Biochemist: Which surface of the target does this minibinder cover? The target is a Major Facilitator Superfamily protein from Streptomyces, possibly just one domain of it.

Target sequence: MAADPVTTGTMTTADLTASRQAAQRAVDDLRDALGARGVVLPSLDVDLHTFSGSSVRPLVELGRCTPEVAGALAALVRRGGR

Starting binder, 92 residues: SNLSYEGLYEYQEEIEAMLELSRDFMDLIQRKYDRGRLSPEEAEKYIKSFVAHMIKMPEGKKVLEEVGKEMAKSPKYSKRLVEIYLEILKEN

Backbone model:
Amino acid sequence: MAADPVTTGTMTTADLTASRQAAQRAVDDLRDALGARGVVLPSLDVDLHTFSGSSVRPLVELGRCTPEVAGALAALVRRGGR
Amino acid sequence: SNLSYEGLYEYQEEIEAMLELSRDFMDLIQRKYDRGRLSPEEAEKYIKSFVAHMIKMPEGKKVLEEVGKEMAKSPKYSKRLVEIYLEILKEN
Repeated sequence: MAADPVTTGTMTTADLTASRQAAQRAVDDLRDALGARGVVLPSLDVDLHTFSGSSVRPLVELGRCTPEVAGALAALVRRGGR
Repeated sequence: SNLSYEGLYEYQEEIEAMLELSRDFMDLIQRKYDRGRLSPEEAEKYIKSFVAHMIKMPEGKKVLEEVGKEMAKSPKYSKRLVEIYLEILKEN
């Protein structure tokens, strides 16, 4: 990775923008799905660090939440399998 | 179709993508700042990193200048962040 100039390939700015828009869409979709079930991740957003750097694929930041929120999420995931 | 026109179209698309990218970035900065999750000092570091990336691209500085003008006119952006952005841009 350090020897491979990942950020210098053939990707256009349009490709980089599309990748960041996909991350935003994933955030929005997750926020909406969780919100429909009464779960709010207060810090859910596109990861600022990977957005601001030379990364070609920004990450989604789930953020910190209370143990109660984490438990609610776990319960929701377990029930969703029904 | 004329290859010269296709080249100009692709160039214009690249400029538009760079503007959208820069607006998306500063909107994210503003969101975190509003939530109290980003100090002015942290915002400065991230904006410096983004600006350093963008100025390496063709027309990158012009794109950043245009976004700065938009930010200065828009009540969406806090005065402090606009000042930080413009100061960084002056240094580059």

Structural biologist: It covers a helical face running from target T13 past R20, and a stretch from about S43 to S52 that presents acidic D45 and hydrophobic L48 and F51. The binder's first helix lies across both, helped by the following loop and second helix. All structures and binding changes here are computed predictions, with nothing measured at the bench.

Biochemist: Each step alters the baseline, the best binder so far. What happens with D24K, R31P and Y46R?

Structural biologist: Predicted binding is reduced. Originally, binder D24 rests against target F51, binder R31 forms a salt bridge with target D45, and binder Y46 covers target L48, H49 and S52. The variant cannot be placed reliably. Proline may disrupt the first helix, but its effect isn't isolated.

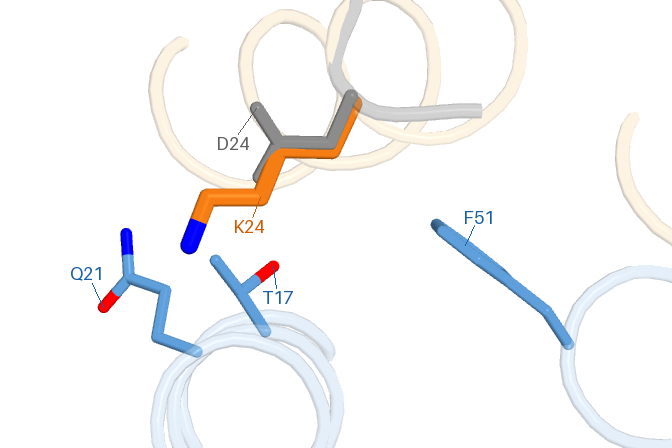
D24K overlaid on the earlier pose, with the old side chain gray, the new one orange, and target T17, Q21 and F51 blue. The close-ups each come from a single predicted structure, whose polar contacts are dashed; a bond that most other predictions lack is treated as absent in the text.

Biochemist: What about M18Q, D24E and R37M?

Structural biologist: The modelled interaction gets stronger, and this becomes the baseline. Binder E24 trades target F51 for a salt bridge with target R20, plausibly helped by glutamate's extra reach. Binder Q18 still touches target T13, while M37 in the loop replaces a hydrogen bond to target S43 with packing. Any of the three could contribute.

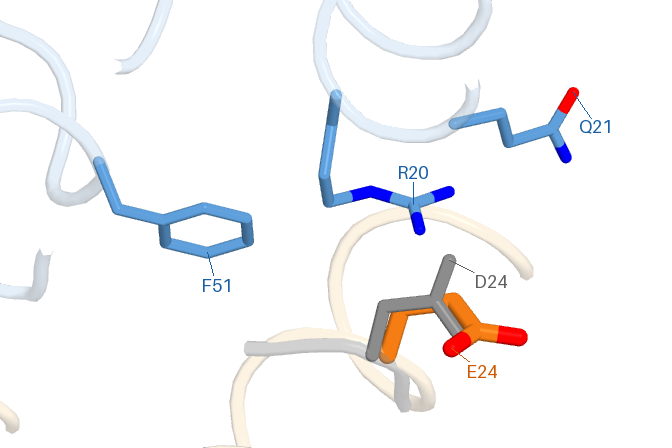
D24E beside target R20, Q21 and F51.

Biochemist: And F25L with M37T?

Structural biologist: Predicted binding is improved, so both carry forward. Binder L25 meets target F51 as phenylalanine did, and binder T37 only grazes target S43. Binder R35 also settles against target D45. The smaller leucine may let the helix seat better, though the two substitutions aren't separated.

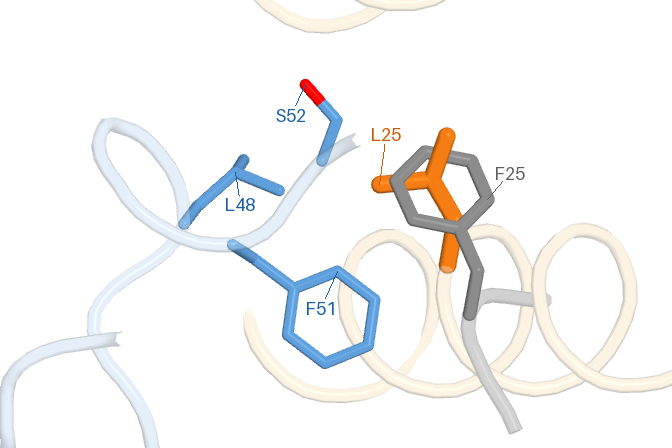
F25L with target L48, F51 and S52.

Biochemist: What do H53N and M54R do in the second helix?

Structural biologist: They leave predicted binding essentially unchanged, and the baseline stays. Position 53 has no consistent partner before or after, and the new arginine merely brushes target S52, suggesting both sit at the margin.

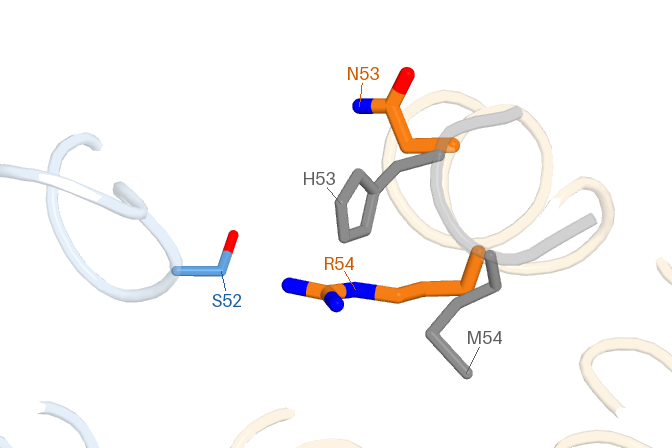
M54R and H53N near target S52.

Biochemist: How about L21K and L38S?

Structural biologist: The modelled interaction gets weaker. Lysine keeps leucine's contacts with target R20 and F51, but brings a positive charge beside that arginine. Serine in the loop gives up the contact with target L48. Either repulsion or lost hydrophobic cover could be responsible.

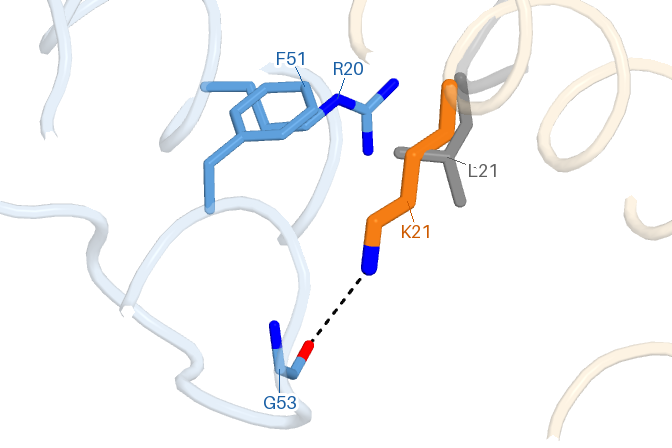
L21K beside target R20, F51 and G53.

Biochemist: Suppose Q18M, E24D and L25F restore three starting residues?

Structural biologist: Predicted binding is greatly reduced. Yet binder M18 gains target T13, binder D24 keeps the salt bridge to target R20, and binder F25 reaches beyond target F51 to L48 and S52. The contacts don't explain the drop; touching more of the target need not mean fitting it better.

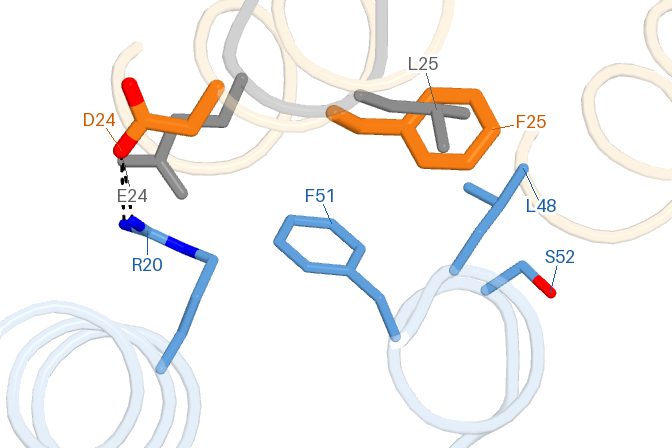
L25F and E24D with target R20, L48, F51 and S52.

Biochemist: What comes of L21Q with E24W?

Structural biologist: A weaker modelled interaction. The glutamine hydrogen-bonds to target R20 but leaves F51. Tryptophan spreads over target R20, V46 and F51 and hydrogen-bonds to target Q24, giving up the salt bridge. Binder L28 also loses target F51, so poorer leucine packing around that ring may be the cost.

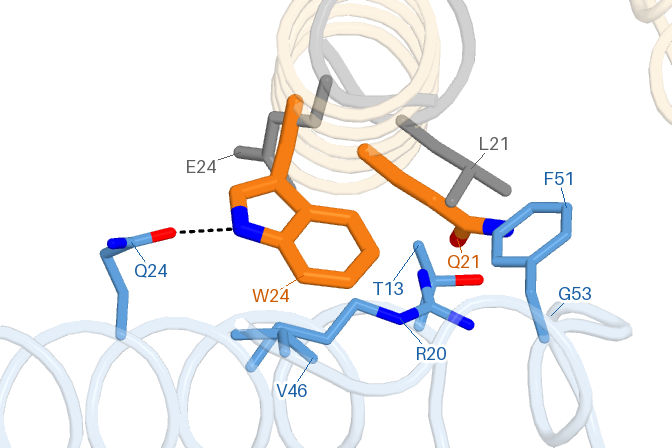
E24W and L21Q among target R20, Q24, V46 and F51.

Biochemist: And L28W, R35M and Y46A?

Structural biologist: Predicted binding falls sharply. Binder L28 nestles among target D45, V46, L48 and F51, whereas tryptophan lies against D47, L48 and H49 in a shifted pose. Methionine forfeits the salt bridge to target D45, and alanine loses target L48, as do binder I29 and K32. Crowding, lost charge pairing and lost packing could all contribute.

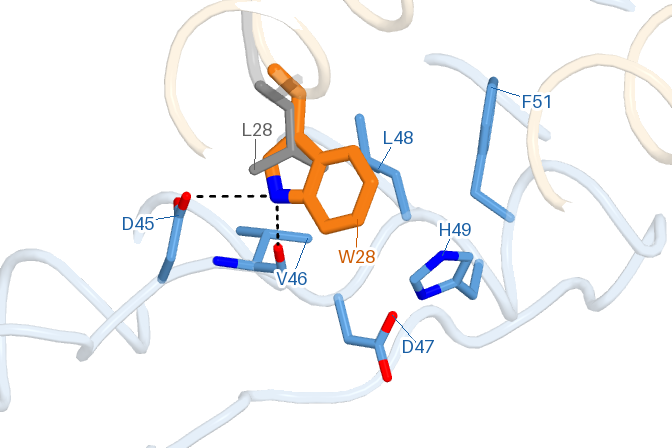
L28W with target D45, V46, D47, L48, H49 and F51.

Biochemist: How does the step with A17T, L25M and R31S fare?

Structural biologist: The modelled interaction gets much weaker, with no dependable placement. In the baseline, binder A17 skims the target helix, binder L25 touches target F51, and binder R31 pairs with target D45. Serine cannot supply that salt bridge, which is one possible cause.

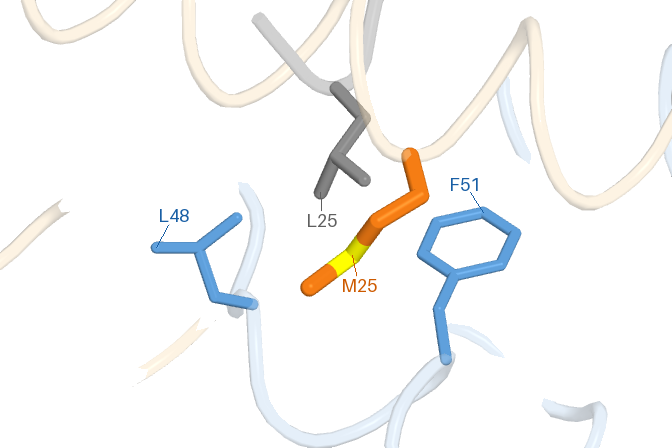
L25M near target L48 and F51.

Biochemist: What about L25I, L38F and F50L?

Structural biologist: Predicted binding is reduced. Isoleucine adds target R20 and L48 to its F51 contact, binder F38 stays on target L48, and position 50 goes from grazing target S52 to meeting F51. But the binder shifts, and its L21 loses target R20. Shape seems to matter even among hydrophobic residues.

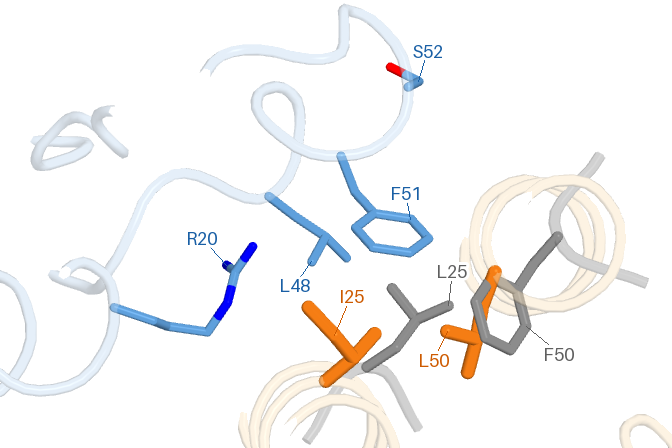
L25I and F50L with target R20, L48, F51 and S52.

Biochemist: And E24V, R31L and T37V?

Structural biologist: Predicted binding is greatly reduced, and the binder's position becomes uncertain. Position 37 had little contact to lose, but the other substitutions remove the charges that paired with target R20 and D45. Branched hydrophobic side chains may offer too little in return.

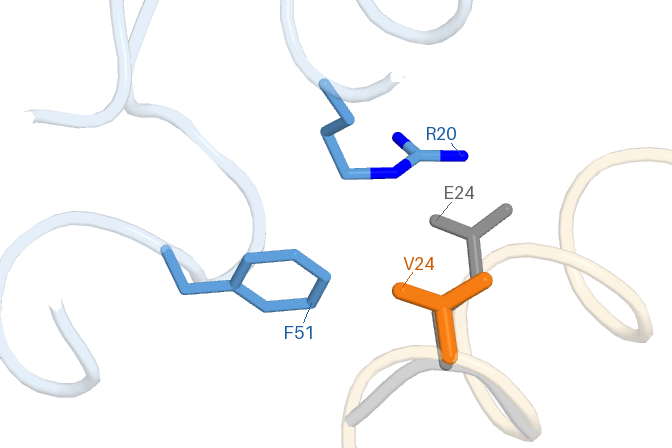
E24V overlaid on the earlier pose, beside target R20 and F51.

Biochemist: What follows from L25F, K32H and R35A?

Structural biologist: A much weaker modelled interaction, with no trustworthy arrangement to inspect. In the baseline, binder K32 lies against target L48 and hydrogen-bonds to the V46 backbone, while binder R35 pairs with target D45. Shortening both may loosen that end, and phenylalanine again adds bulk beside target F51.

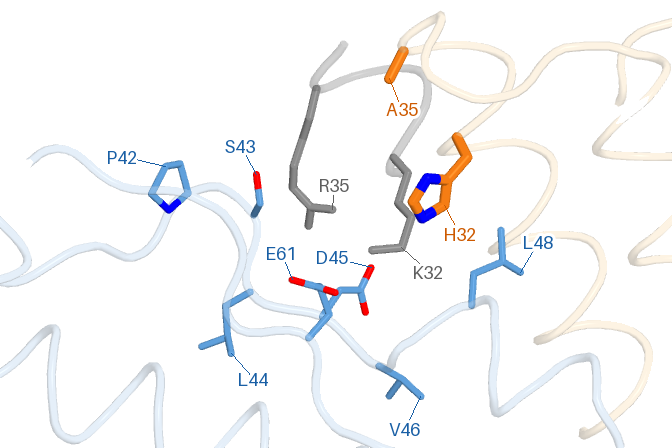
K32H and R35A near target S43, D45, V46, L48 and E61.

Biochemist: How about L21P with R31Q?

Structural biologist: Predicted binding drops steeply, and no convincing complex emerges. Proline probably distorts the helix where leucine met target R20 and F51, while glutamine lacks the charge to pair with target D45.

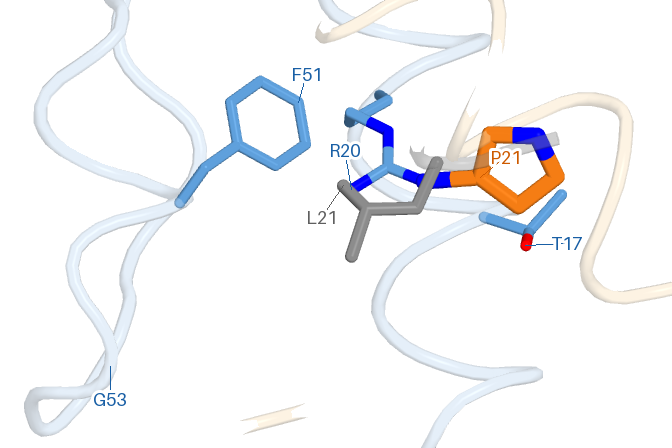
L21P with target T17, R20, F51 and G53.

Biochemist: What about E16K, E24M and H53N?

Structural biologist: Predicted binding is greatly improved, and all three enter the baseline. Binder M24 gives up the salt bridge and lies against target R20, Q21 and F51. Its flexible, nonpolar chain may suit both the aromatic ring and the carbon stems of those polar residues. Binder A17 and Q18 also gain contact with target T13. Neither binder K16 nor N53 has a steady partner, making methionine the likeliest contributor, though it isn't isolated.

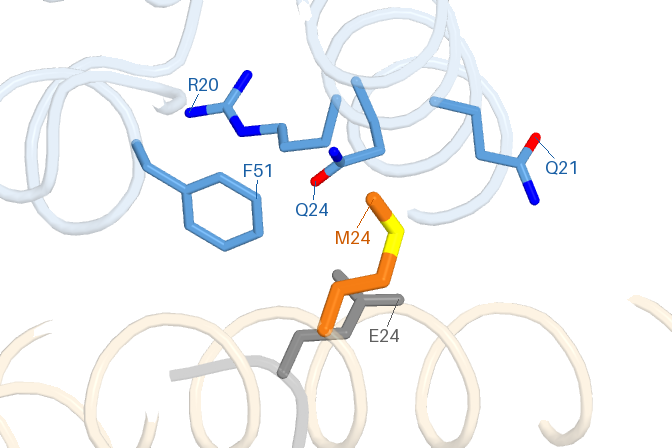
E24M among target R20, Q21, Q24 and F51.

Biochemist: From there, what do L21N, I29V and R31H do?

Structural biologist: They make the modelled interaction much weaker and leave the pose unresolved. The first two shrink side chains that covered target R20, F51 and L48. Histidine replaces an arginine that engaged both target Q24 and D45, so several supports may fail together.

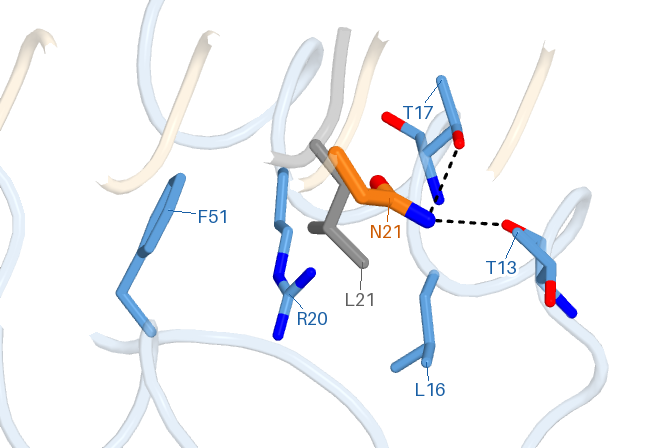
L21N near target T13, L16, T17, R20 and F51.

Biochemist: And K32W, R35N and N53K?

Structural biologist: Predicted binding is sharply reduced. Tryptophan packs broadly around target L48 but loses lysine's salt bridge to target E61. Asparagine abandons target D45 and the P42 backbone, hardly reaching S43. Binder K53 gains a hydrogen bond to the target S52 backbone, but the additions apparently cannot replace the charge pairs.

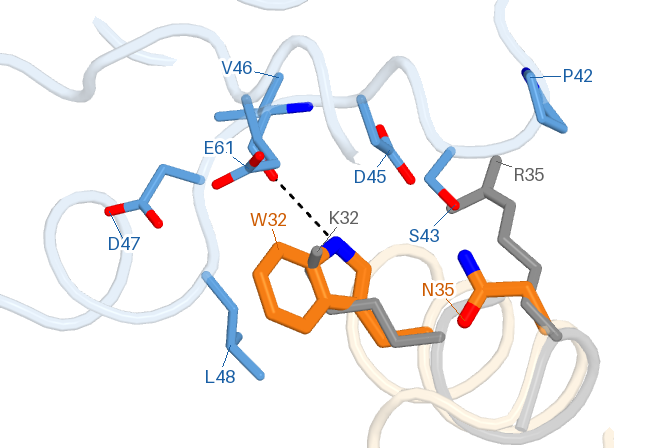
K32W and R35N with target P42, S43, D45, L48 and E61.

Biochemist: What happens with L21H, Y46L and S49M?

Structural biologist: The modelled interaction gets far weaker. Histidine retains target R20 and F51 and adds hydrogen bonds, but binder A17 and Q18 lose their hold on the target helix. Leucine at 46 keeps target L48 while dropping H49 and S52, and binder position 49 still has no steady partner. The losses on both patches may outweigh the new bonds.

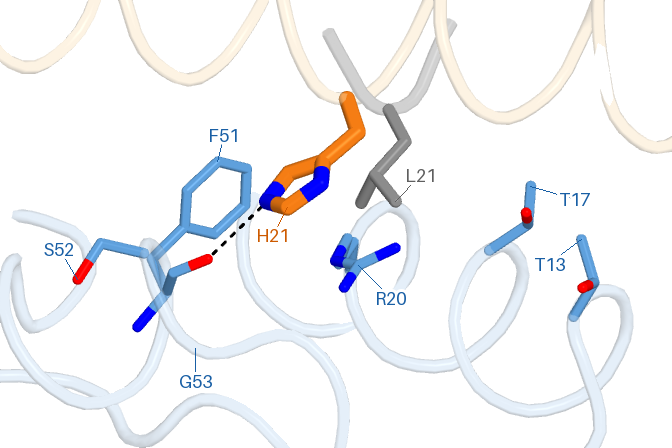
L21H beside target T17, R20, F51 and S52.

Biochemist: How about M24D, L25F and I88V?

Structural biologist: There is a large reduction in predicted binding. Aspartate forms a salt bridge with target R20 but loses methionine's contacts with target Q21 and F51. Phenylalanine extends to target L48 and S52, while binder position 88 stays off the interface. Aspartate with phenylalanine has fared badly before, suggesting a poor fit for one or both.

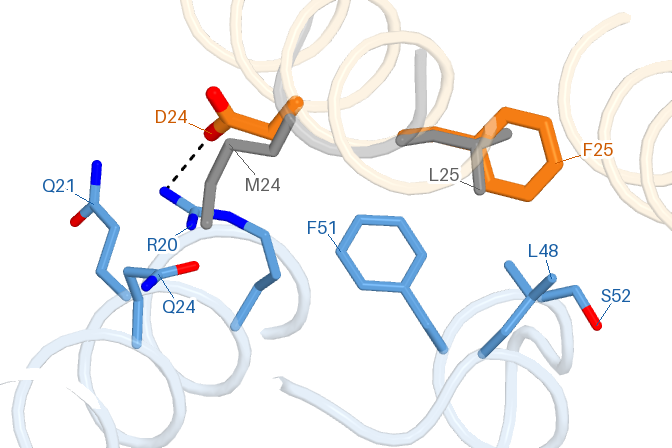
M24D and L25F with target R20, Q21, L48, F51 and S52.

Biochemist: And A17S with L21Q?

Structural biologist: Predicted binding is reduced. Alanine sat against target T13 and A14, with a backbone hydrogen bond to T17, whereas serine makes only glancing contact. The glutamine hydrogen-bonds to target T17 and R20 but loses F51. Polar bonds again seem a poor exchange for leucine's packing.

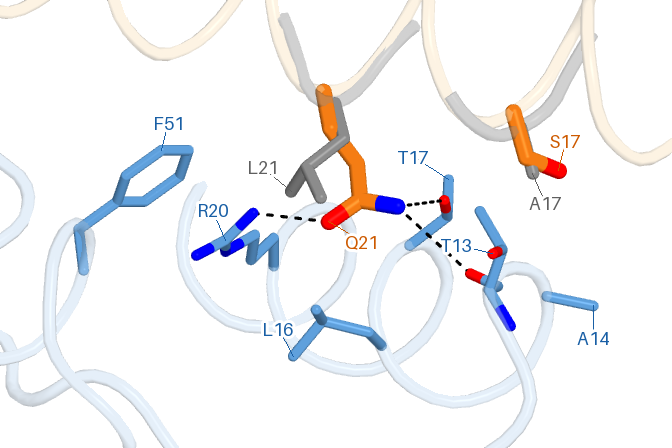
L21Q and A17S near target T13, A14, T17, R20 and F51.

Biochemist: Which design is best overall?

Structural biologist: The baseline set by E16K, E24M and H53N, whose predicted binding is greatly improved over the start and whose interface is confidently modelled. Relative to the starting binder, it carries E16K, M18Q, D24M, F25L, R37T and H53N.

Final sequence: SNLSYEGLYEYQEEIKAQLELSRMLMDLIQRKYDRGTLSPEEAEKYIKSFVANMIKMPEGKKVLEEVGKEMAKSPKYSKRLVEIYLEILKEN

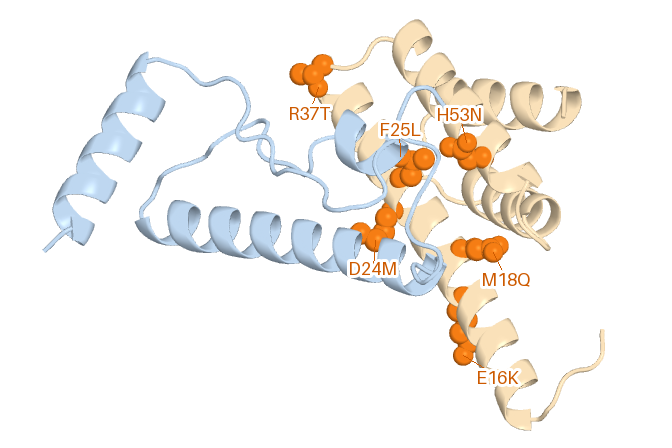
The whole final complex, with the target pale blue, the binder pale orange, and side chains that differ from the start as orange spheres.

Biochemist: So what does this target want from a binder?

Structural biologist: The predictions favor a helix with a moderately sized hydrophobic middle and a positively charged end, though substitutions came in groups, so individual preferences are inferred. In the middle, binder L21, M24, L25 and L28 surround target F51, with L21 and M24 also lying along target R20. Binder I29, L38 and Y46 cover target L48, and small binder A17 fits close to the target helix.

At the charged end, they favor long basic side chains: binder R31 and R35 for target D45, and binder K32 for target E61. Every variant replacing binder R31 lacks a reliable pose.

They argue against polar or charged residues at binder position 21, a return to aspartate at 24, bulky aromatics at 25 or 28, proline in the first helix, and giving up the basic residues or Y46. Extra contacts alone are a poor guide: predicted binding is best when close hydrophobic packing around target F51 and L48 coexists with the salt bridges to target D45 and E61.